# Nanobody variants against a DUF3227 domain-containing protein

The target was a DUF3227 domain-containing protein from unclassified Candidatus Bathyarchaeota.

Target sequence: MSEKQTNQKKKLGDASLNEAKKKFNELLVESILEGLDFGEVVLRFLELKSQVKRDSIAEKPELFVEKLEDLLGVWMADIFEERILRILCGKLGIEYSVIDALTFSNAVKKSLKEYLKTCQNGT

Starting nanobody: EVQLVESGGGLVQPGGSLRLSCAASGFTISDYKVSWVRQAPGKGLEWIGRITSRGRALYNPSLKSLVTISRDNSKNTLYLQMNSLRAEDTATYYCARVPIETLSPDNPSNIWGQGTTVTVSS

In silico complex, binder last:
């Protein structure tokens, strides 16, 4: 195999991985907006008044949880976290049981890993 | 092997206090939803509470003033502190790795401890 083809495959693999991560974050954001009561208002508040960045929630899910709890209280945030994860699993085609015993942050991280496997296997 | 092992149960006088422990092995306790649950003799399961992803406790509102849940990640252990105990707090106390909406022991993916018995008697 030529060195040129190997280097080009590495470049395309990296670009494809970054695009898959971006798509995953878009699906997570959609799940947040659908799972929250008044989801757009809440997410805009977190963006404007907190350090939550919509384009990178999947990279720092712990920050999202922290700021959601600060805004809504622990009880309501926990309820919405479960709703968000159920919607996300539906969008990804993953059974909720795969992540249902995990904390929100670890459920998001595991869902990302599962999603990336399907993208690398050519789905 | 994935396990939860409760300890610290026993006989206690009304008004007394007790601290229960739940030691996890085979998984990192802070990565999962692990709850305290109890079952009084002849009664159904009652959810007591759990630690959230941020390490904050969620409690059954009817028990909030009686219990404190904490976690020591370095020991992979969850604790239940109970105060001002009453005869109606007599139960077997379990820790369980389950989704909160499915407190059924039937699901083979759920992890339950064997339980520790607390008897509150004068």
């Amino acid at each position: 195999m030529s060195e040129k083809q190997t280097n080009q495959k590495k470049k395309l693999g990296d670009a494809s991985l970054n695009e898959a991560k971006k798509k995953f974050n878009e699906l997570l954001v959609e799940s947040i907006l659908e799972g929250l009561d008044f989801g757009e208002v809440v997410l805009r508040f977190l963006e404007l008044k907190s350090q939550v960045k919509r384009d990178s929630i999947a990279e720092k899910p712990e920050l999202f949880v922290e700021k959601l709890e600060d805004l809504l209280g622990v009880w309501m945030a926990d309820i919405f976290e479960e709703r968000i994860l159920r919607i996300l699993c539906g969008k990804l085609g993953i059974e909720y049981s795969v992540i249902d015993a995990l904390t929100f942050s670890n459920a998001v991280k595991k869902s990302l890993k599962e999603y990336l496997k399907t993208c690398q296997n050519g789905t | 092997e994935v396990q939860l092992v409760e300890s610290g149960g026993g006989l206690v006088q009304p008004g007394g206090s007790l601290r229960l422990s739940c030691a996890a092995s085979g998984f990192t306790i802070s990565d999962y939803k692990v709850s305290w649950v109890r079952q009084a003799p002849g009664k159904g399961l009652e959810w007591i509470g759990r630690i959230t992803s941020r390490g904050r406790a969620l409690y059954n509102p009817s028990l909030k003033s009686l219990v404190t849940i904490s976690r020591d990640n370095s020991k992979n252990t969850l604790y239940l502190q109970m105060n001002s105990l009453r005869a109606e707090d007599t139960a077997t106390y379990y820790c369980a790795r389950v989704p909160i909406e499915t407190l059924s022991p039937d699901n083979p993916s759920n992890i339950w401890g064997q339980g520790t018995t607390v008897t509150v008697s004068s």

Every structure and binding effect described here was computed, not measured.

## The CDR loops and the target's acidic residues

The first round made two swaps in the nanobody, R54→G in CDR2 and S109→R in CDR3 (numbered sequentially along the chain). R54 rested against the target's E66, while S109 had no lasting contact.

Predicted affinity rose, and this variant became the current lead. G54 only grazed target V65 and E69, but R109 lay against target S97 and formed a salt bridge with D100. The binder's T52 also gained a hydrogen bond to target E69. The new charge pair was a plausible source of the gain, though neither swap was tried alone.

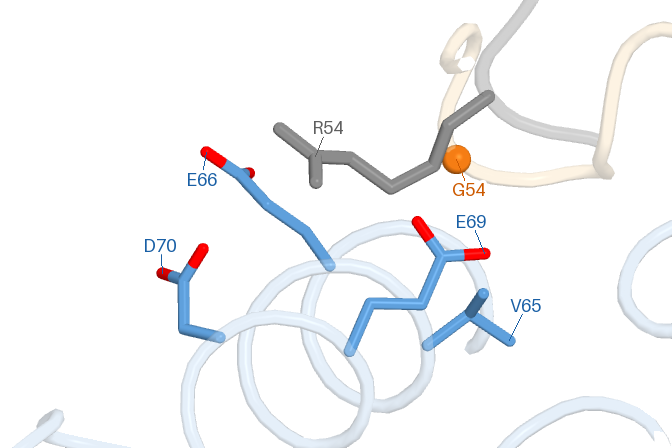
R54→G, with the old side chain in gray, the new residue in orange, and target V65, E66, E69 and D70 in blue. Throughout, dashed lines are the polar contacts of just the one model drawn; the discussion ignores those that don't recur across predictions.

Next came S53→I. In the current lead, this CDR2 serine hydrogen-bonded to both the backbone and the side chain of target S105.

The swap was expected to hurt and was dropped. Isoleucine leaned on target V65, but it has no hydroxyl, and a nonpolar contact probably could not repay the lost bonds to S105.

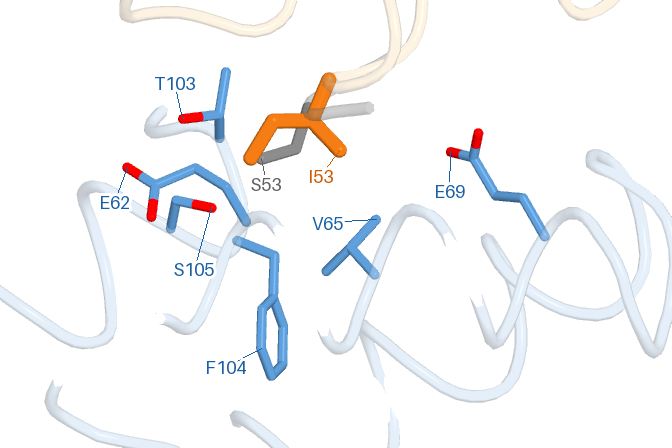
S53→I among target residues including V65, E69, F104 and S105.

Round three paired D31→S in CDR1 with I100→M in CDR3. D31 shared a backbone-to-backbone hydrogen bond with target T103 and sat against N106, while I100 just brushed target D78.

Together the swaps were predicted to boost binding, and both were carried forward. S31 kept the backbone bond but lost the contact with target N106, and M100 met target D78 as faintly as isoleucine had. These contacts did not explain the gain.

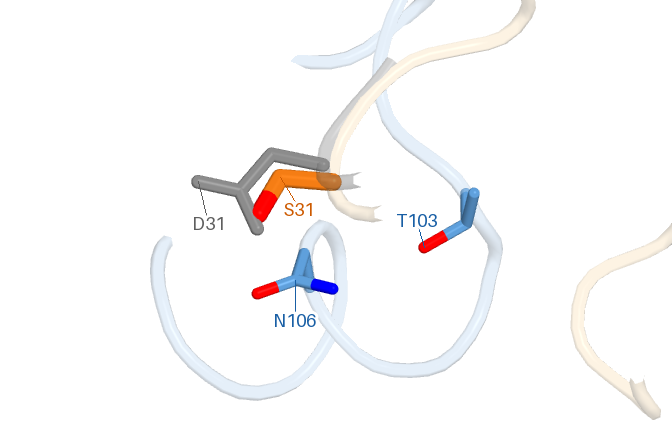
D31→S beside target T103 and N106.

## CDR2 along the target's V74, W75 and D78

The fourth round tried A57→L, at a CDR2 position where alanine only skimmed target V74.

Predicted affinity stayed about level, so the current lead kept its alanine. Leucine made little more of V74 despite its size, which suggested that this side chain was poorly placed to reach the target. Nearby, the binder's S53 traded its bonds to target S105 for bonds to E81 and the backbone of F104.

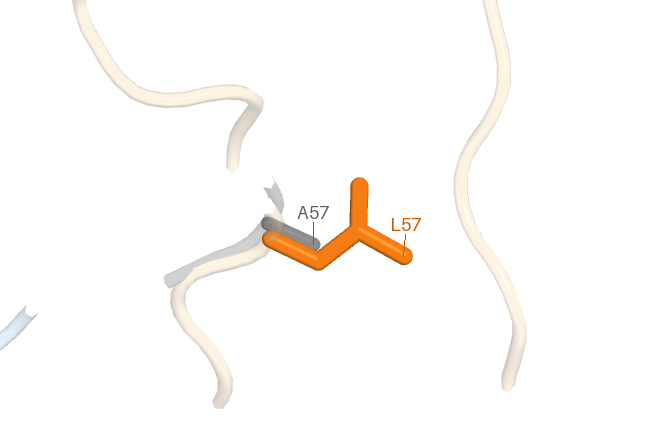
A57→L, with no target residue close enough to be drawn.

One position along, round five made L58→T. The leucine nestled against target V74, W75 and D78.

This change was predicted to diminish binding, and leucine stayed. Threonine hardly reached those same neighbors. Being shorter and more polar, it likely covered less of the hydrophobic surface offered by the valine and tryptophan.

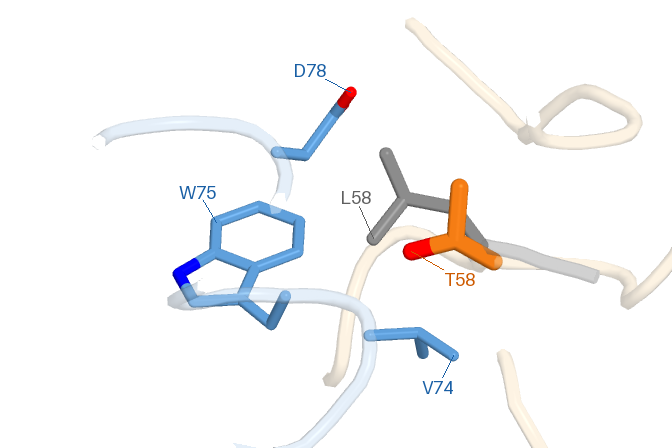
L58→T facing target V74, W75 and D78.

In round six the swap was T52→L, replacing the CDR2 threonine that hydrogen-bonded to target E69.

Predicted affinity fell sharply, and the variant was set aside. Leucine touched target V74 but could not bond to E69. Other binder contacts went too: W47 with target W75, S53 with the side chain of target S105, and the G54 backbone with target E69. S53 did gain a bond to the backbone of target F104, but the bulkier residue seemed to have unsettled the wider patch.

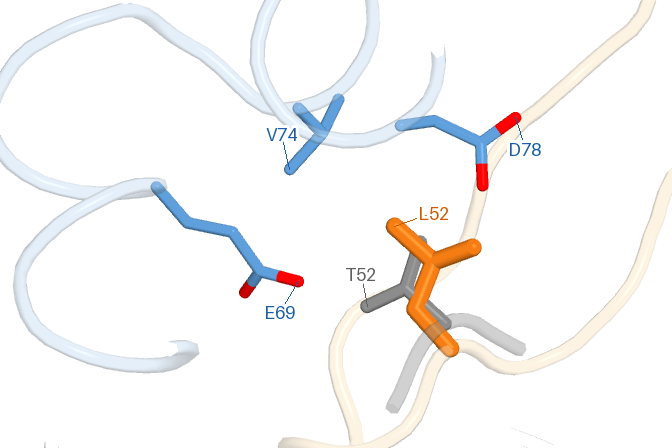
T52→L near target E69, V74 and D78.

Round seven combined R56→K and L58→H. R56 formed salt bridges with target E69 and D70 and lay along V74, while L58 covered target V74, W75 and D78.

The pair was expected to hurt, leaving the current lead unchanged. K56 held on to target D70 and V74 but lost the bridge to E69. H58 kept leucine's neighbors and added a hydrogen bond to target D78. In CDR3, E101 lost a salt bridge with target R86. Lysine may have spanned the acidic patch less well than arginine's broad guanidinium group, or histidine may have been too polar for its site; the round could not separate these effects.

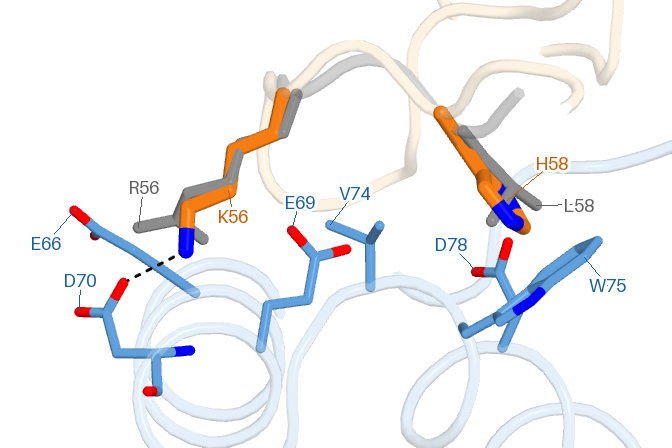
R56→K and L58→H with target residues including E69, D70, V74, W75 and D78.

## Around the target's A101 and W75

Round eight made Y32→F in CDR1, where the tyrosine rested on A101 and L102 in a target loop.

Removing the hydroxyl made no real difference to predicted binding, and the swap was not kept. Phenylalanine touched the same residues, so the ring probably supplied what mattered.

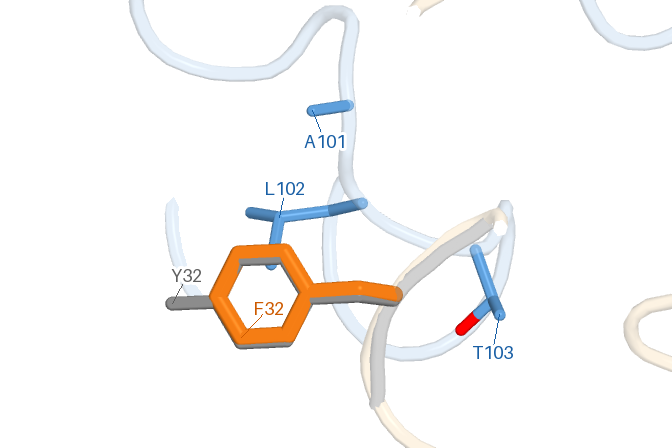
Y32→F next to target A101, L102 and T103.

The ninth round tried V98→G near the start of CDR3. The valine had no consistent contact with the target.

Predicted affinity rose by a large margin, making this the current lead. G98 itself only grazed target A101, but other binder residues gained contacts: P99 with target A101, M100 with target W75, and R109 through a hydrogen bond to the backbone of target S97. The binder's E101 lost its bridge to target R86 but also moved clear of the like-charged D100, and G54 lost its backbone bond to target E69. Removing the branched side chain may have given CDR3 the room or flexibility to settle against the target.

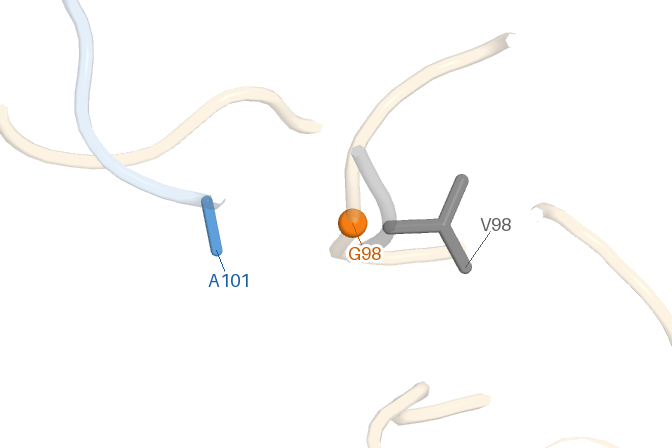
V98→G beside target A101.

Y59→V followed in round ten. This CDR2 tyrosine hydrogen-bonded to target W75 through its backbone.

The swap was expected neither to help nor to hurt, and tyrosine stayed. Valine preserved the bond, as a main-chain interaction would allow. Elsewhere, the binder's T52 gained contact with target V74, while M100 lost touch with target W75.

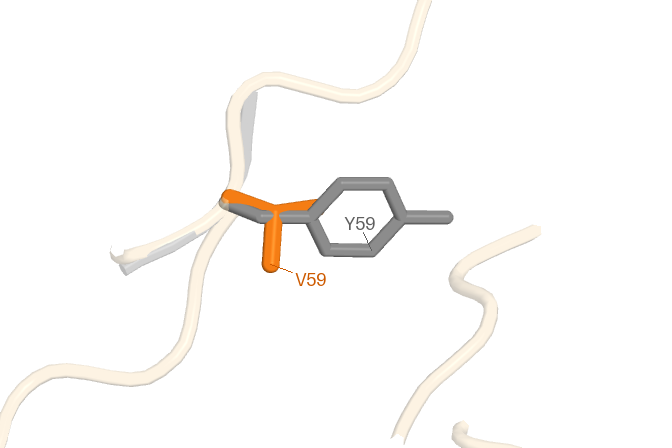
Y59→V, with no target residue near enough to appear.

## The CDR loops around the target's D100 to N106 and nearby helices

Round eleven brought S31→W together with G54→H. In the current lead, S31 had its backbone bond to target T103 and also touched N106, while G54 lightly brushed target V65 and E69.

Predicted affinity barely moved, and neither swap was adopted. W31 kept serine's contacts and added another bond from its backbone to target T103, and H54 rested on target E66. Both sites apparently had room for a large ring, with no net benefit from the pair.

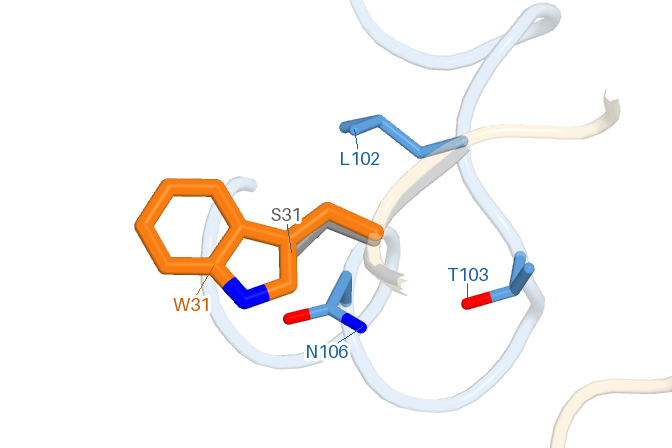
S31→W alongside target L102, T103 and N106.

In round twelve, S31→D was paired with P99→A. S31 met target T103 and N106 as before, and the CDR3 proline sat against target D100 and A101.

Binding was predicted to be much the same, so the current lead stood. D31 added a hydrogen bond to target N106, whereas A99 made only faint contact with target D100 and A101. In CDR2, T52 reached target V74 and G54 regained its backbone bond to target E69. Gains and losses may have canceled, or each may have mattered little.

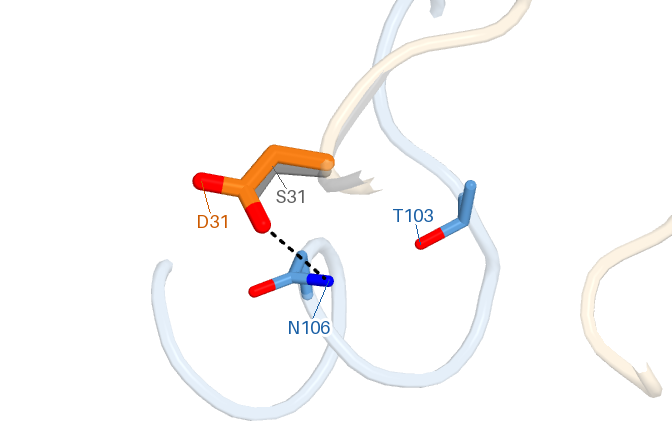
S31→D with target T103 and N106.

Round thirteen changed that proline alone, with P99→N, removing the ring that lay on target D100 and A101.

Predicted affinity held steady, and proline was retained. Asparagine stayed against target D100 and hydrogen-bonded to Y96, and the same CDR2 contacts appeared as in the previous round. Taken with the alanine variant, this suggested that proline's rigidity was not essential here.

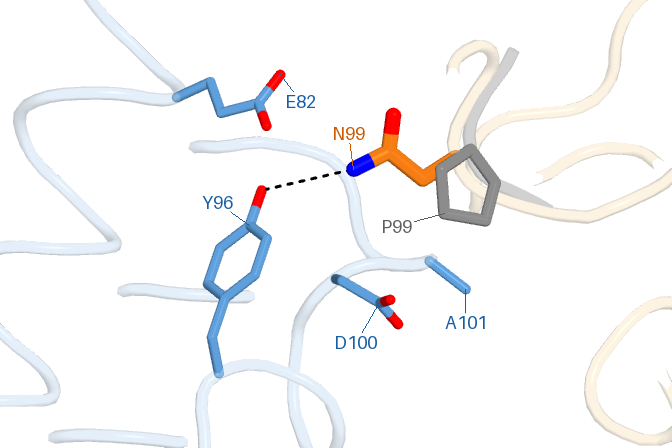
P99→N among target E82, Y96, D100 and A101.

A charge reversal, E101→R, made up round fourteen. The CDR3 glutamate sat close to another negative charge, the target's E82.

No appreciable change in binding was predicted, and the swap was left out. Arginine formed a salt bridge with target E82 but also came near the positive R86. With both charges on this part of the target, the reversal probably exchanged one repulsion for another.

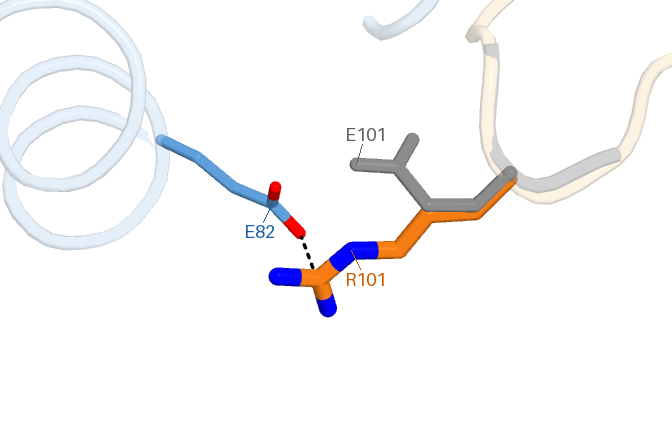
E101→R near target E82.

Round fifteen made S30→L and K33→L in CDR1. S30 only skimmed target T103 and N106. K33 hydrogen-bonded to the backbone of target D100, paired backbone to backbone with A101, and lay against A101 and L102.

The variant came out about even in predicted affinity and was not taken up. L30 scarcely reached target T103. L33 lost the bond to target D100 but kept the other contacts and added T103, so its backbone and nonpolar bulk may have covered most of lysine's role.

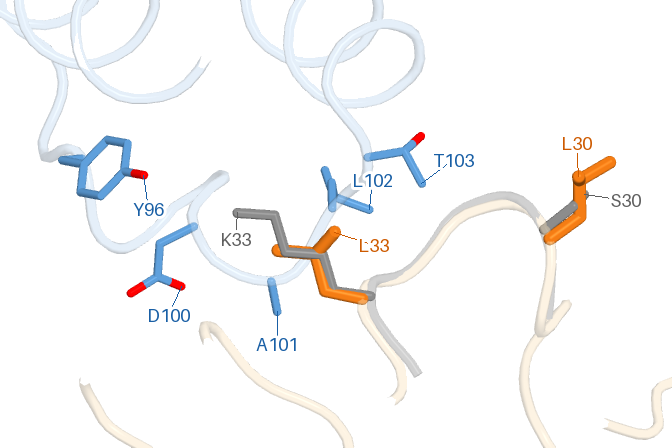
K33→L and S30→L with target Y96, D100, A101, L102 and T103.

## The whole interface

The best design in the series was the lead from round nine, carrying D31→S, R54→G, V98→G, I100→M and S109→R. Its predicted binding was far better than that of the starting nanobody, and its interface was modelled with confidence.

Final nanobody: EVQLVESGGGLVQPGGSLRLSCAASGFTISSYKVSWVRQAPGKGLEWIGRITSGGRALYNPSLKSLVTISRDNSKNTLYLQMNSLRAEDTATYYCARGPMETLSPDNPRNIWGQGTTVTVSS

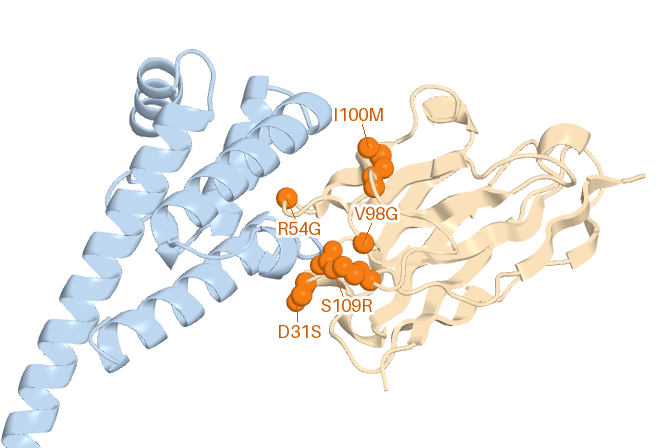
The final complex, with the target in pale blue, the binder in pale orange, and side chains that differ from the start as orange spheres.

Against the target's helices, the predictions favored a CDR2 with small hydroxyl-bearing residues at 52 and 53, bonding to target E69 and S105. They also favored keeping R56 across target E69 and D70, and a hydrophobic leucine at 58 over target V74 and W75. The binder's W47 and R50 met target W75 and D78, respectively, but were never varied.

Along the target's loop, binder positions 31 and 33 made backbone bonds to target T103 and A101 and accepted varied side chains, while either aromatic ring served at 32. In CDR3, the clearest preference was glycine over valine at 98. R109 beside target D100 and M100 beside target W75 also belonged to the favored design, though each arrived with a second swap.

The changes to avoid, by these predictions, were bulky hydrophobic residues at binder positions 52 and 53, a short polar one at 58, and lysine at 56 combined with histidine at 58.